Mutating a nanobody against a salmonid rapsyn domain

Target sequence: MGQDQTKQQVEKGLKLYQANQTDKALHVWTKVLEKTSDPGGKFRVLGCLITAHSEMGKYKEMLKVKQRERESPCQIH

Starting nanobody: QVQLVESGGGLVQAGGSLRLSCAASGFTSGILNMYWYRQAPGKEREWVAAIYLMLESIRYADSVKGRFTISRDNAKNTVYLQMNSLKPEDTAVYYCNVLVLLSDGGTERYWGQGTQVTVSA

The target was a rapsyn myristoylation/linker region N-terminal domain-containing protein from Salmonidae. The site was mostly helical, running across target F43, L46, G47, I50 and T51, with Y17, W29, R44 and E55 alongside. The nanobody met it with all three binding loops, CDR1, CDR2 and CDR3.

Residues are numbered sequentially along each chain, not by an antibody scheme, and all mutations were in the binder. Every structure and binding effect here was computed, and only experiments could confirm them.

1. Y52A removed a CDR2 ring that lay against target T51 and E55. The variant was a poorer predicted binder than the starting design. Alanine hardly reached either residue, and binder R59 lost its hydrogen bond to target Y17, suggesting that the ring both covered the helix and supported nearby contacts.

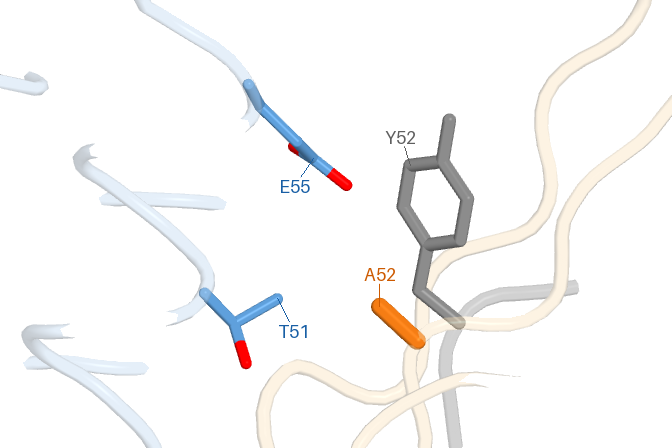
Y52A beside target T51 and E55, with the old side chain gray, the new one orange and target residues blue. Each close-up shows one of several predicted models, with close polar atoms joined by dashes; only those that persist from model to model count as bonds in the text.

2. G30S+L101R changed a CDR1 glycine that grazed target F43 and a CDR3 leucine resting on target F43 and L46. Predicted binding was far worse, with no reliable pose. A charge would plausibly suit that hydrophobic patch badly, but neither mutation was tested alone.

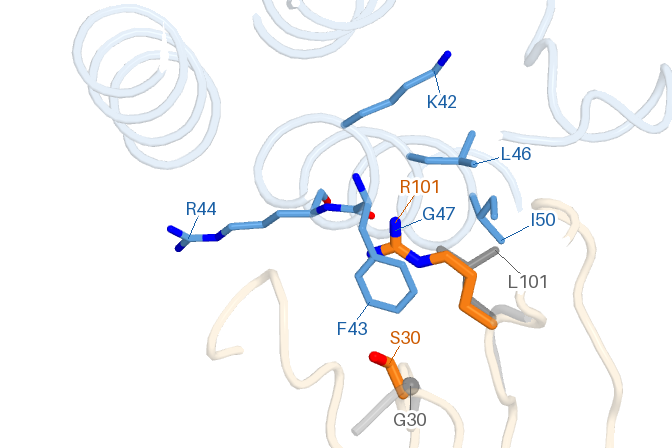
G30S+L101R near target F43, L46 and I50.

3. Y52R+E56D replaced the tyrosine on target T51 and E55 and shortened a glutamate salt-bridged to target R44. The pair was predicted to weaken binding. In a shifted pose, R52 formed a salt bridge with target E55, but D56 scarcely reached R44. The new ion pair apparently did not repay what was lost.

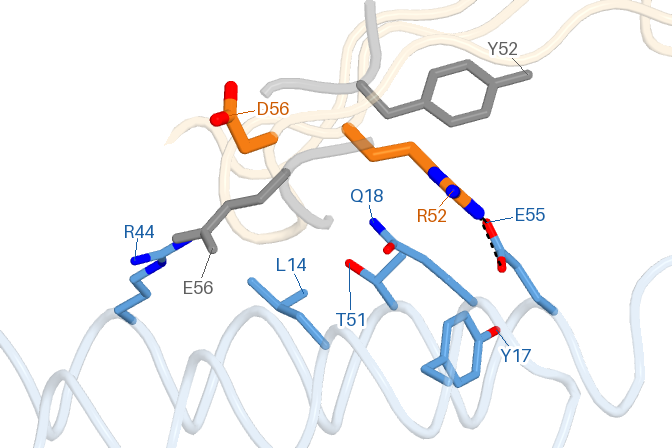
Y52R+E56D with target R44, T51 and E55.

4. L101F+G106L enlarged the leucine on target F43 and L46 and a CDR3 glycine with no lasting contact. The result was a predicted loss. F101 added target I50 and L106 reached target M62, but the binder moved, perhaps because the extra bulk fitted less comfortably.

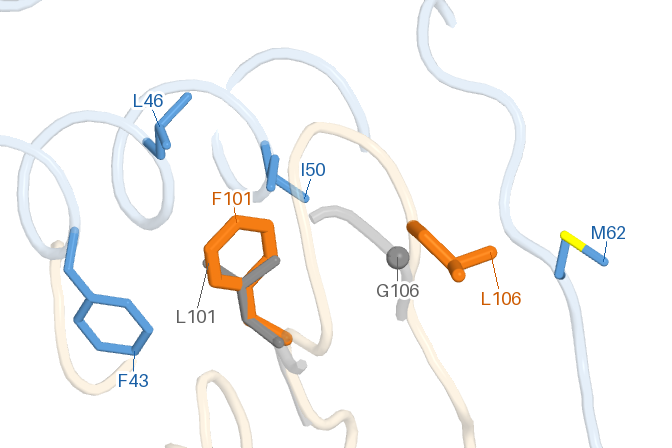
L101F+G106L with target F43, L46, I50 and M62.

5. G105Y+R109Q changed a CDR3 glycine that only brushed target L46 and an arginine with no stable contact. This variant was predicted to bind better and became the best design so far. Y105 lay against target K42, F43 and L46, while Q109 stayed uninvolved. The pose shifted, and binder N33 moved its hydrogen bond from target T51 to S54. Covering more hydrophobic surface with a ring was a likely benefit, although the two mutations were not separated.

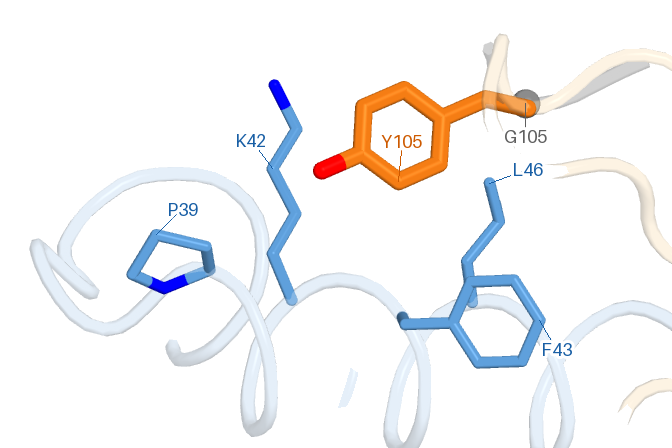
G105Y with target P39, K42, F43 and L46.

6. L101G+E108D removed the side chain on target F43 and L46 and shortened a CDR3 glutamate that had no regular partner. Together they were predicted to destabilize the complex greatly. G101 barely met F43, D108 found no partner, and the repositioned binder lost contacts with target I50 and S54. The gap left by leucine was the likelier cause.

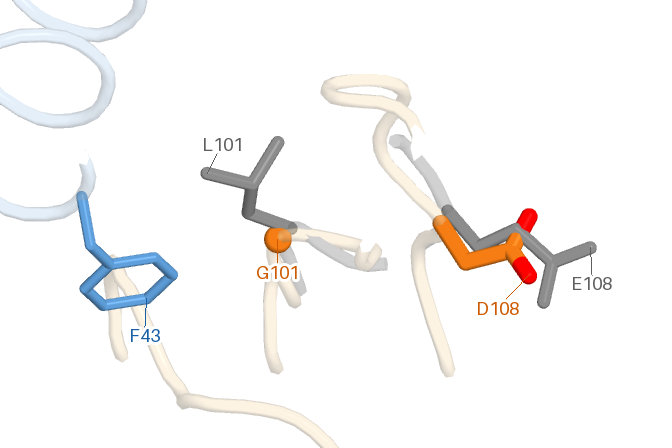
L101G+E108D with target F43.

7. Y105R exchanged the ring on target K42, F43 and L46 for a positive side chain. The variant was predicted to bind worse. R105 held no steady contact and the pose moved. Arginine probably suited neither the hydrophobic surface nor the like charge of K42, supporting a real role for the tyrosine.

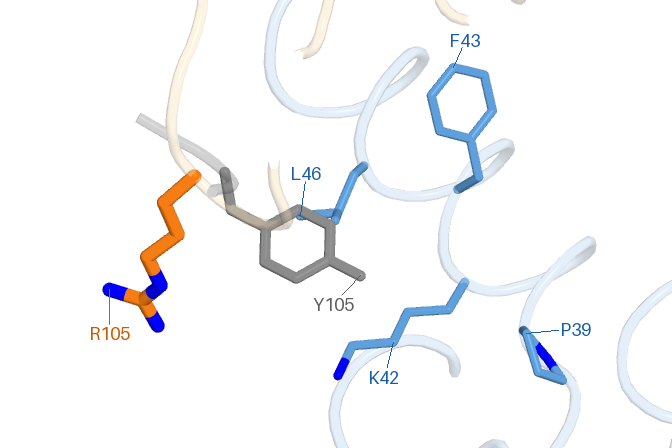
Y105R with target P39, K42, F43 and L46.

8. L99P+L101I altered two CDR3 leucines, the first skimming target I50 and S54, the second seated on target F43 and L46. A large predicted loss followed, and no convincing pose emerged. Proline may have distorted the backbone, or isoleucine's earlier branching may have spoiled the fit.

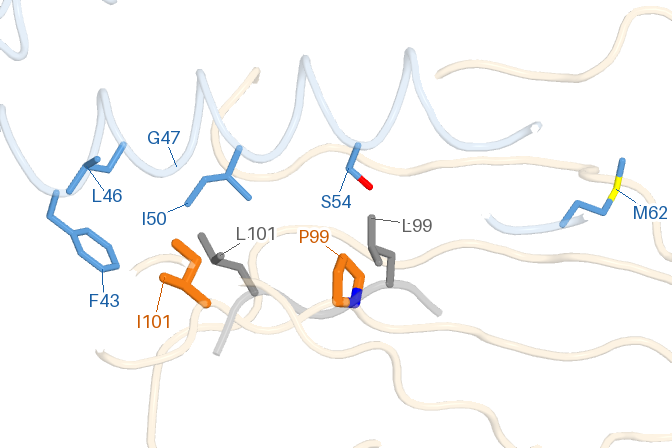
L99P+L101I near target F43, L46, I50 and S54.

9. E108D, now alone, shortened the glutamate that lacked a target partner. Predicted binding was essentially unchanged, and E108 was kept. The pose shifted, but D108 also made no lasting contact. This pointed to L101G as the main cause of the loss in variant 6.

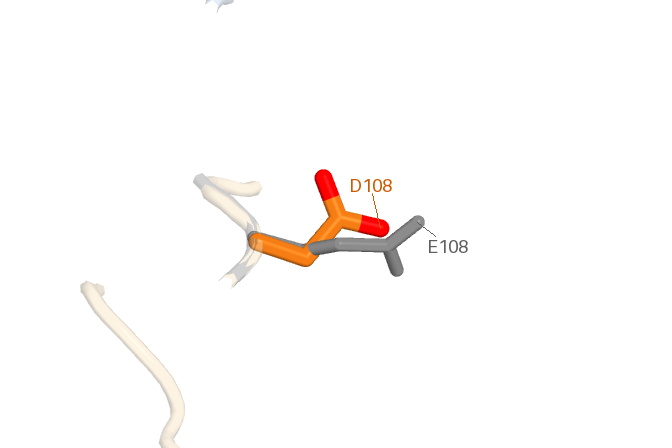
E108D, with no target residue close enough to be drawn.

10. N33L+S57Y replaced CDR1 and CDR2 residues that hydrogen-bonded to target S54 and E55, respectively. This was a much poorer predicted binder, with no dependable pose. Leucine's side chain cannot hydrogen-bond and tyrosine may have crowded E55, but their effects could not be told apart.

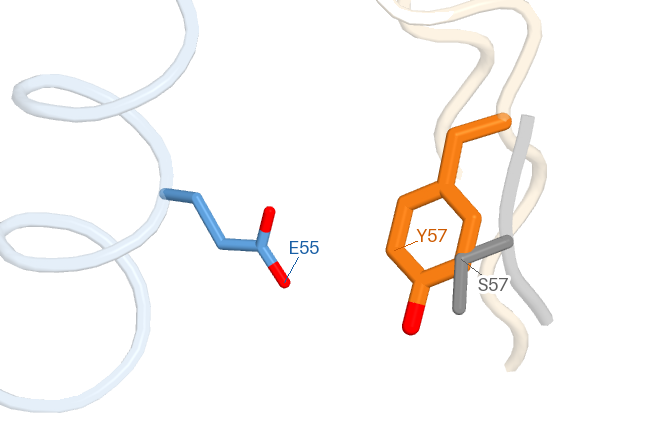
S57Y beside target E55.

11. L55V trimmed a CDR2 leucine that touched target Y17, W29, T51, A52 and E55. It was predicted to strengthen binding and joined G105Y+R109Q in the best design so far. After a shift in pose, V55 nestled against target L14, Y17 and T51. A compact hydrophobic side chain may have seated more easily, though the contacts alone did not explain the gain.

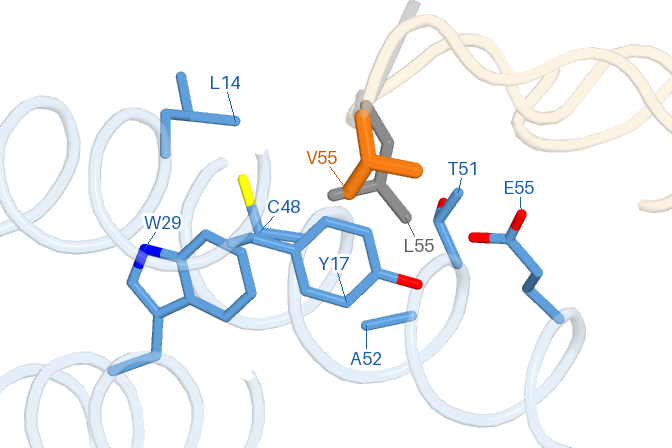
L55V with target L14, Y17, W29 and T51.

12. Y52I+T107A replaced the ring on target T51, S54 and E55 and a CDR3 threonine against target I50. The variant was predicted to bind far worse and could not be placed with confidence. Both side chains became smaller, so lost surface coverage at either could have contributed.

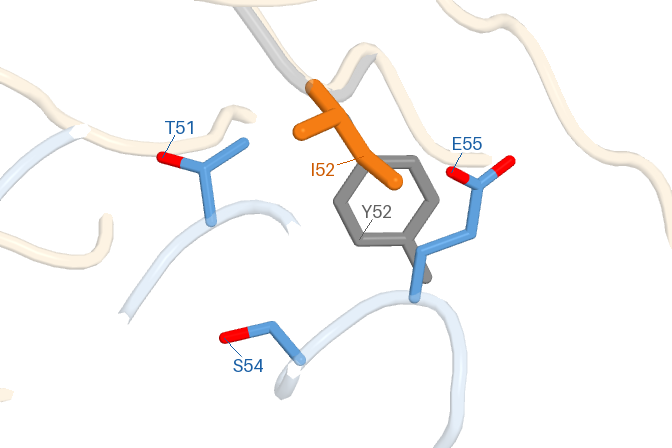
Y52I with target T51, S54 and E55.

13. Y52R+Y105F changed the tyrosine on target T51, S54 and E55 and the one on target K42, F43 and L46. Binding was predicted to weaken sharply. R52 again paired with target E55, but F105 no longer lay on F43, and the displaced binder lost hydrogen bonds from its N33 and S57. As in variant 3, the salt bridge seemed insufficient, while the value of Y105's hydroxyl remained unresolved.

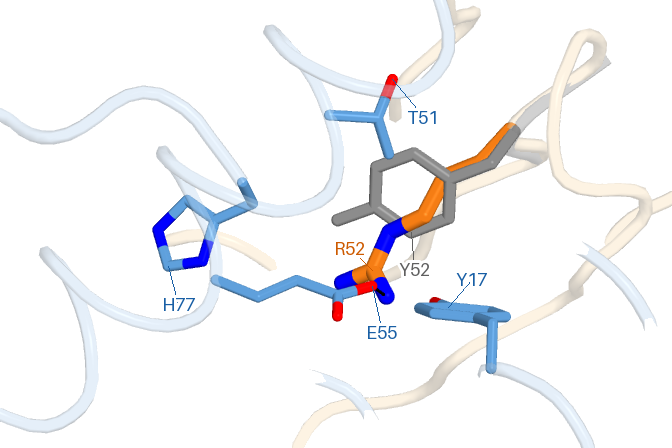
Y52R with target Y17, T51, E55 and H77.

14. Y105R+Q109N replaced the ring on target K42, F43 and L46 and a glutamine that lightly touched target E69 and R70. The predicted loss was large. Neither new residue kept a contact, and the binder shifted away from target S54. This echoed variant 7, though the steeper drop could have reflected Q109N or the V55 now present.

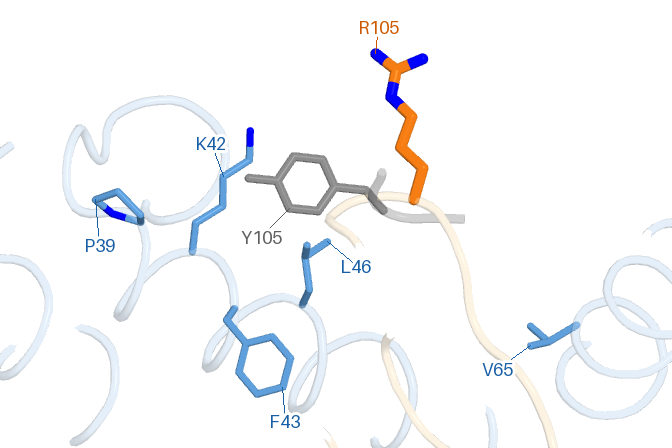
Y105R with target K42, F43, L46 and V65.

15. M54F put a ring in place of a CDR2 methionine lying along target R44, G47, C48 and T51. It was predicted to destabilize the complex. F54 gained target F43 and a backbone hydrogen bond to R44, but left C48 and T51 as the pose changed. Flexible methionine probably followed the helix surface better than a rigid ring.

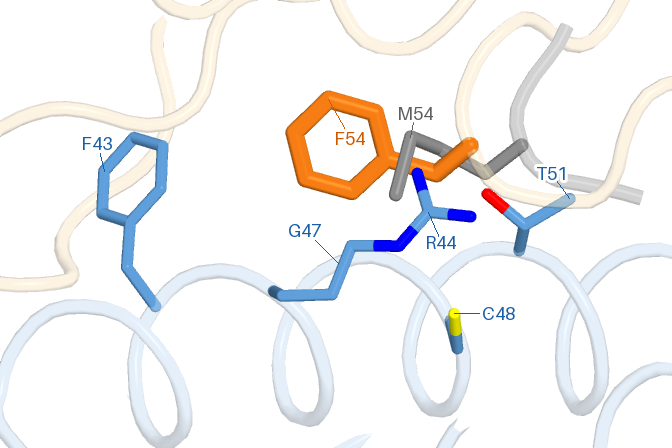
M54F with target F43, R44, G47, C48 and T51.

16. E56H+S57R changed a CDR2 glutamate, by then only grazing target Q18, and the serine hydrogen-bonded to target E55. The pair gave a predicted gain and was carried forward. H56 rested on target L14. R57 lay against target Y17, hydrogen-bonded to its backbone and to target N20, and formed a salt bridge with E55. Binder V55 also gained a backbone hydrogen bond to target Q18. Arginine's reach and charge seemed well suited to this polar edge, but either mutation may have helped.

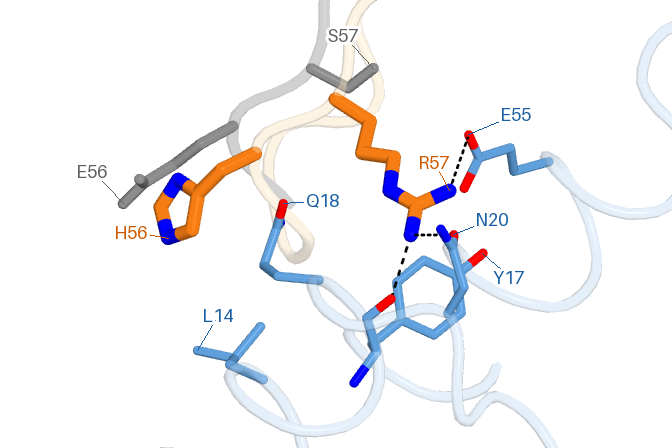
E56H+S57R with target L14, Y17, Q18, N20 and E55.

17. L101V shortened the leucine on target F43 and L46. This single mutation produced a far poorer predicted binder. V101 kept F43 but lost L46, and the shifted binder gave up contacts with target S54 and W29. Since every variant replacing L101 fared worse, leucine's particular length and shape probably mattered.

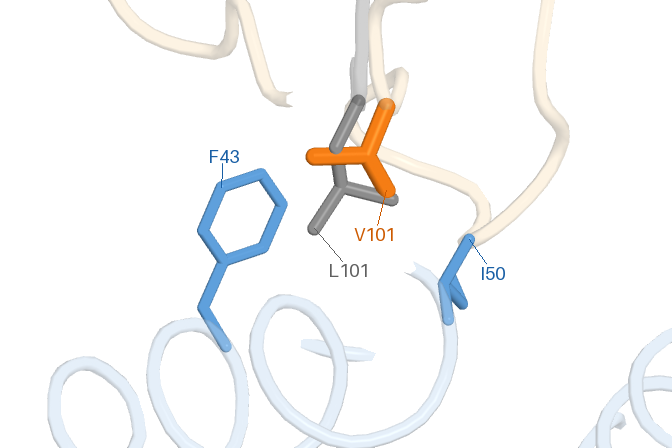
L101V with target F43 and I50.

The best design overall was variant 16, carrying L55V+E56H+S57R+G105Y+R109Q. It was predicted to bind far better than the starting nanobody, with a confidently modelled interface.

Final nanobody: QVQLVESGGGLVQAGGSLRLSCAASGFTSGILNMYWYRQAPGKEREWVAAIYLMVHRIRYADSVKGRFTISRDNAKNTVYLQMNSLKPEDTAVYYCNVLVLLSDYGTEQYWGQGTQVTVSA

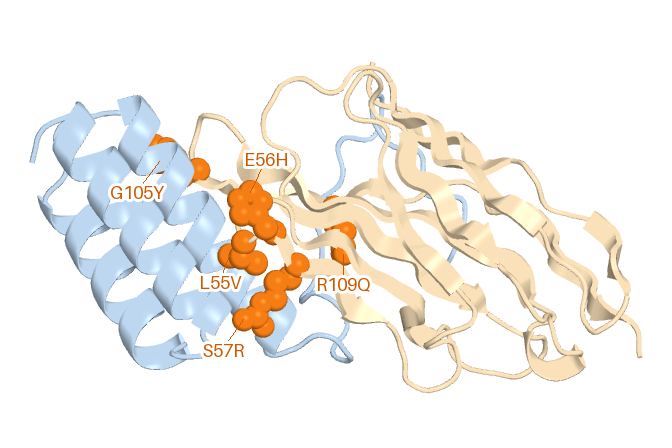
The final complex, with the target pale blue, the binder pale orange and side chains that differ from the start as orange spheres.

On target F43 and L46, the predictions favored leucine at binder 101 beside tyrosine at 105. Along the same helix, they favored flexible M54 over target G47 and C48 and the Y52 ring over target T51, S54 and E55. Binder L32 covered target I50 and N33 hydrogen-bonded to target S54, though neither was tested alone. Near target L14 and Y17, compact V55 was preferred, along with the H56 and R57 pair, whose arginine joined binder R59 in countering the charge of target E55.

The predictions argued against shrinking binder 52 or 101, a rigid ring at 54, arginine at 105, and trading the Y52 ring for a salt bridge. Added bulk helped in some variants and hurt in others, so the fit of each side chain appeared to matter more than its size.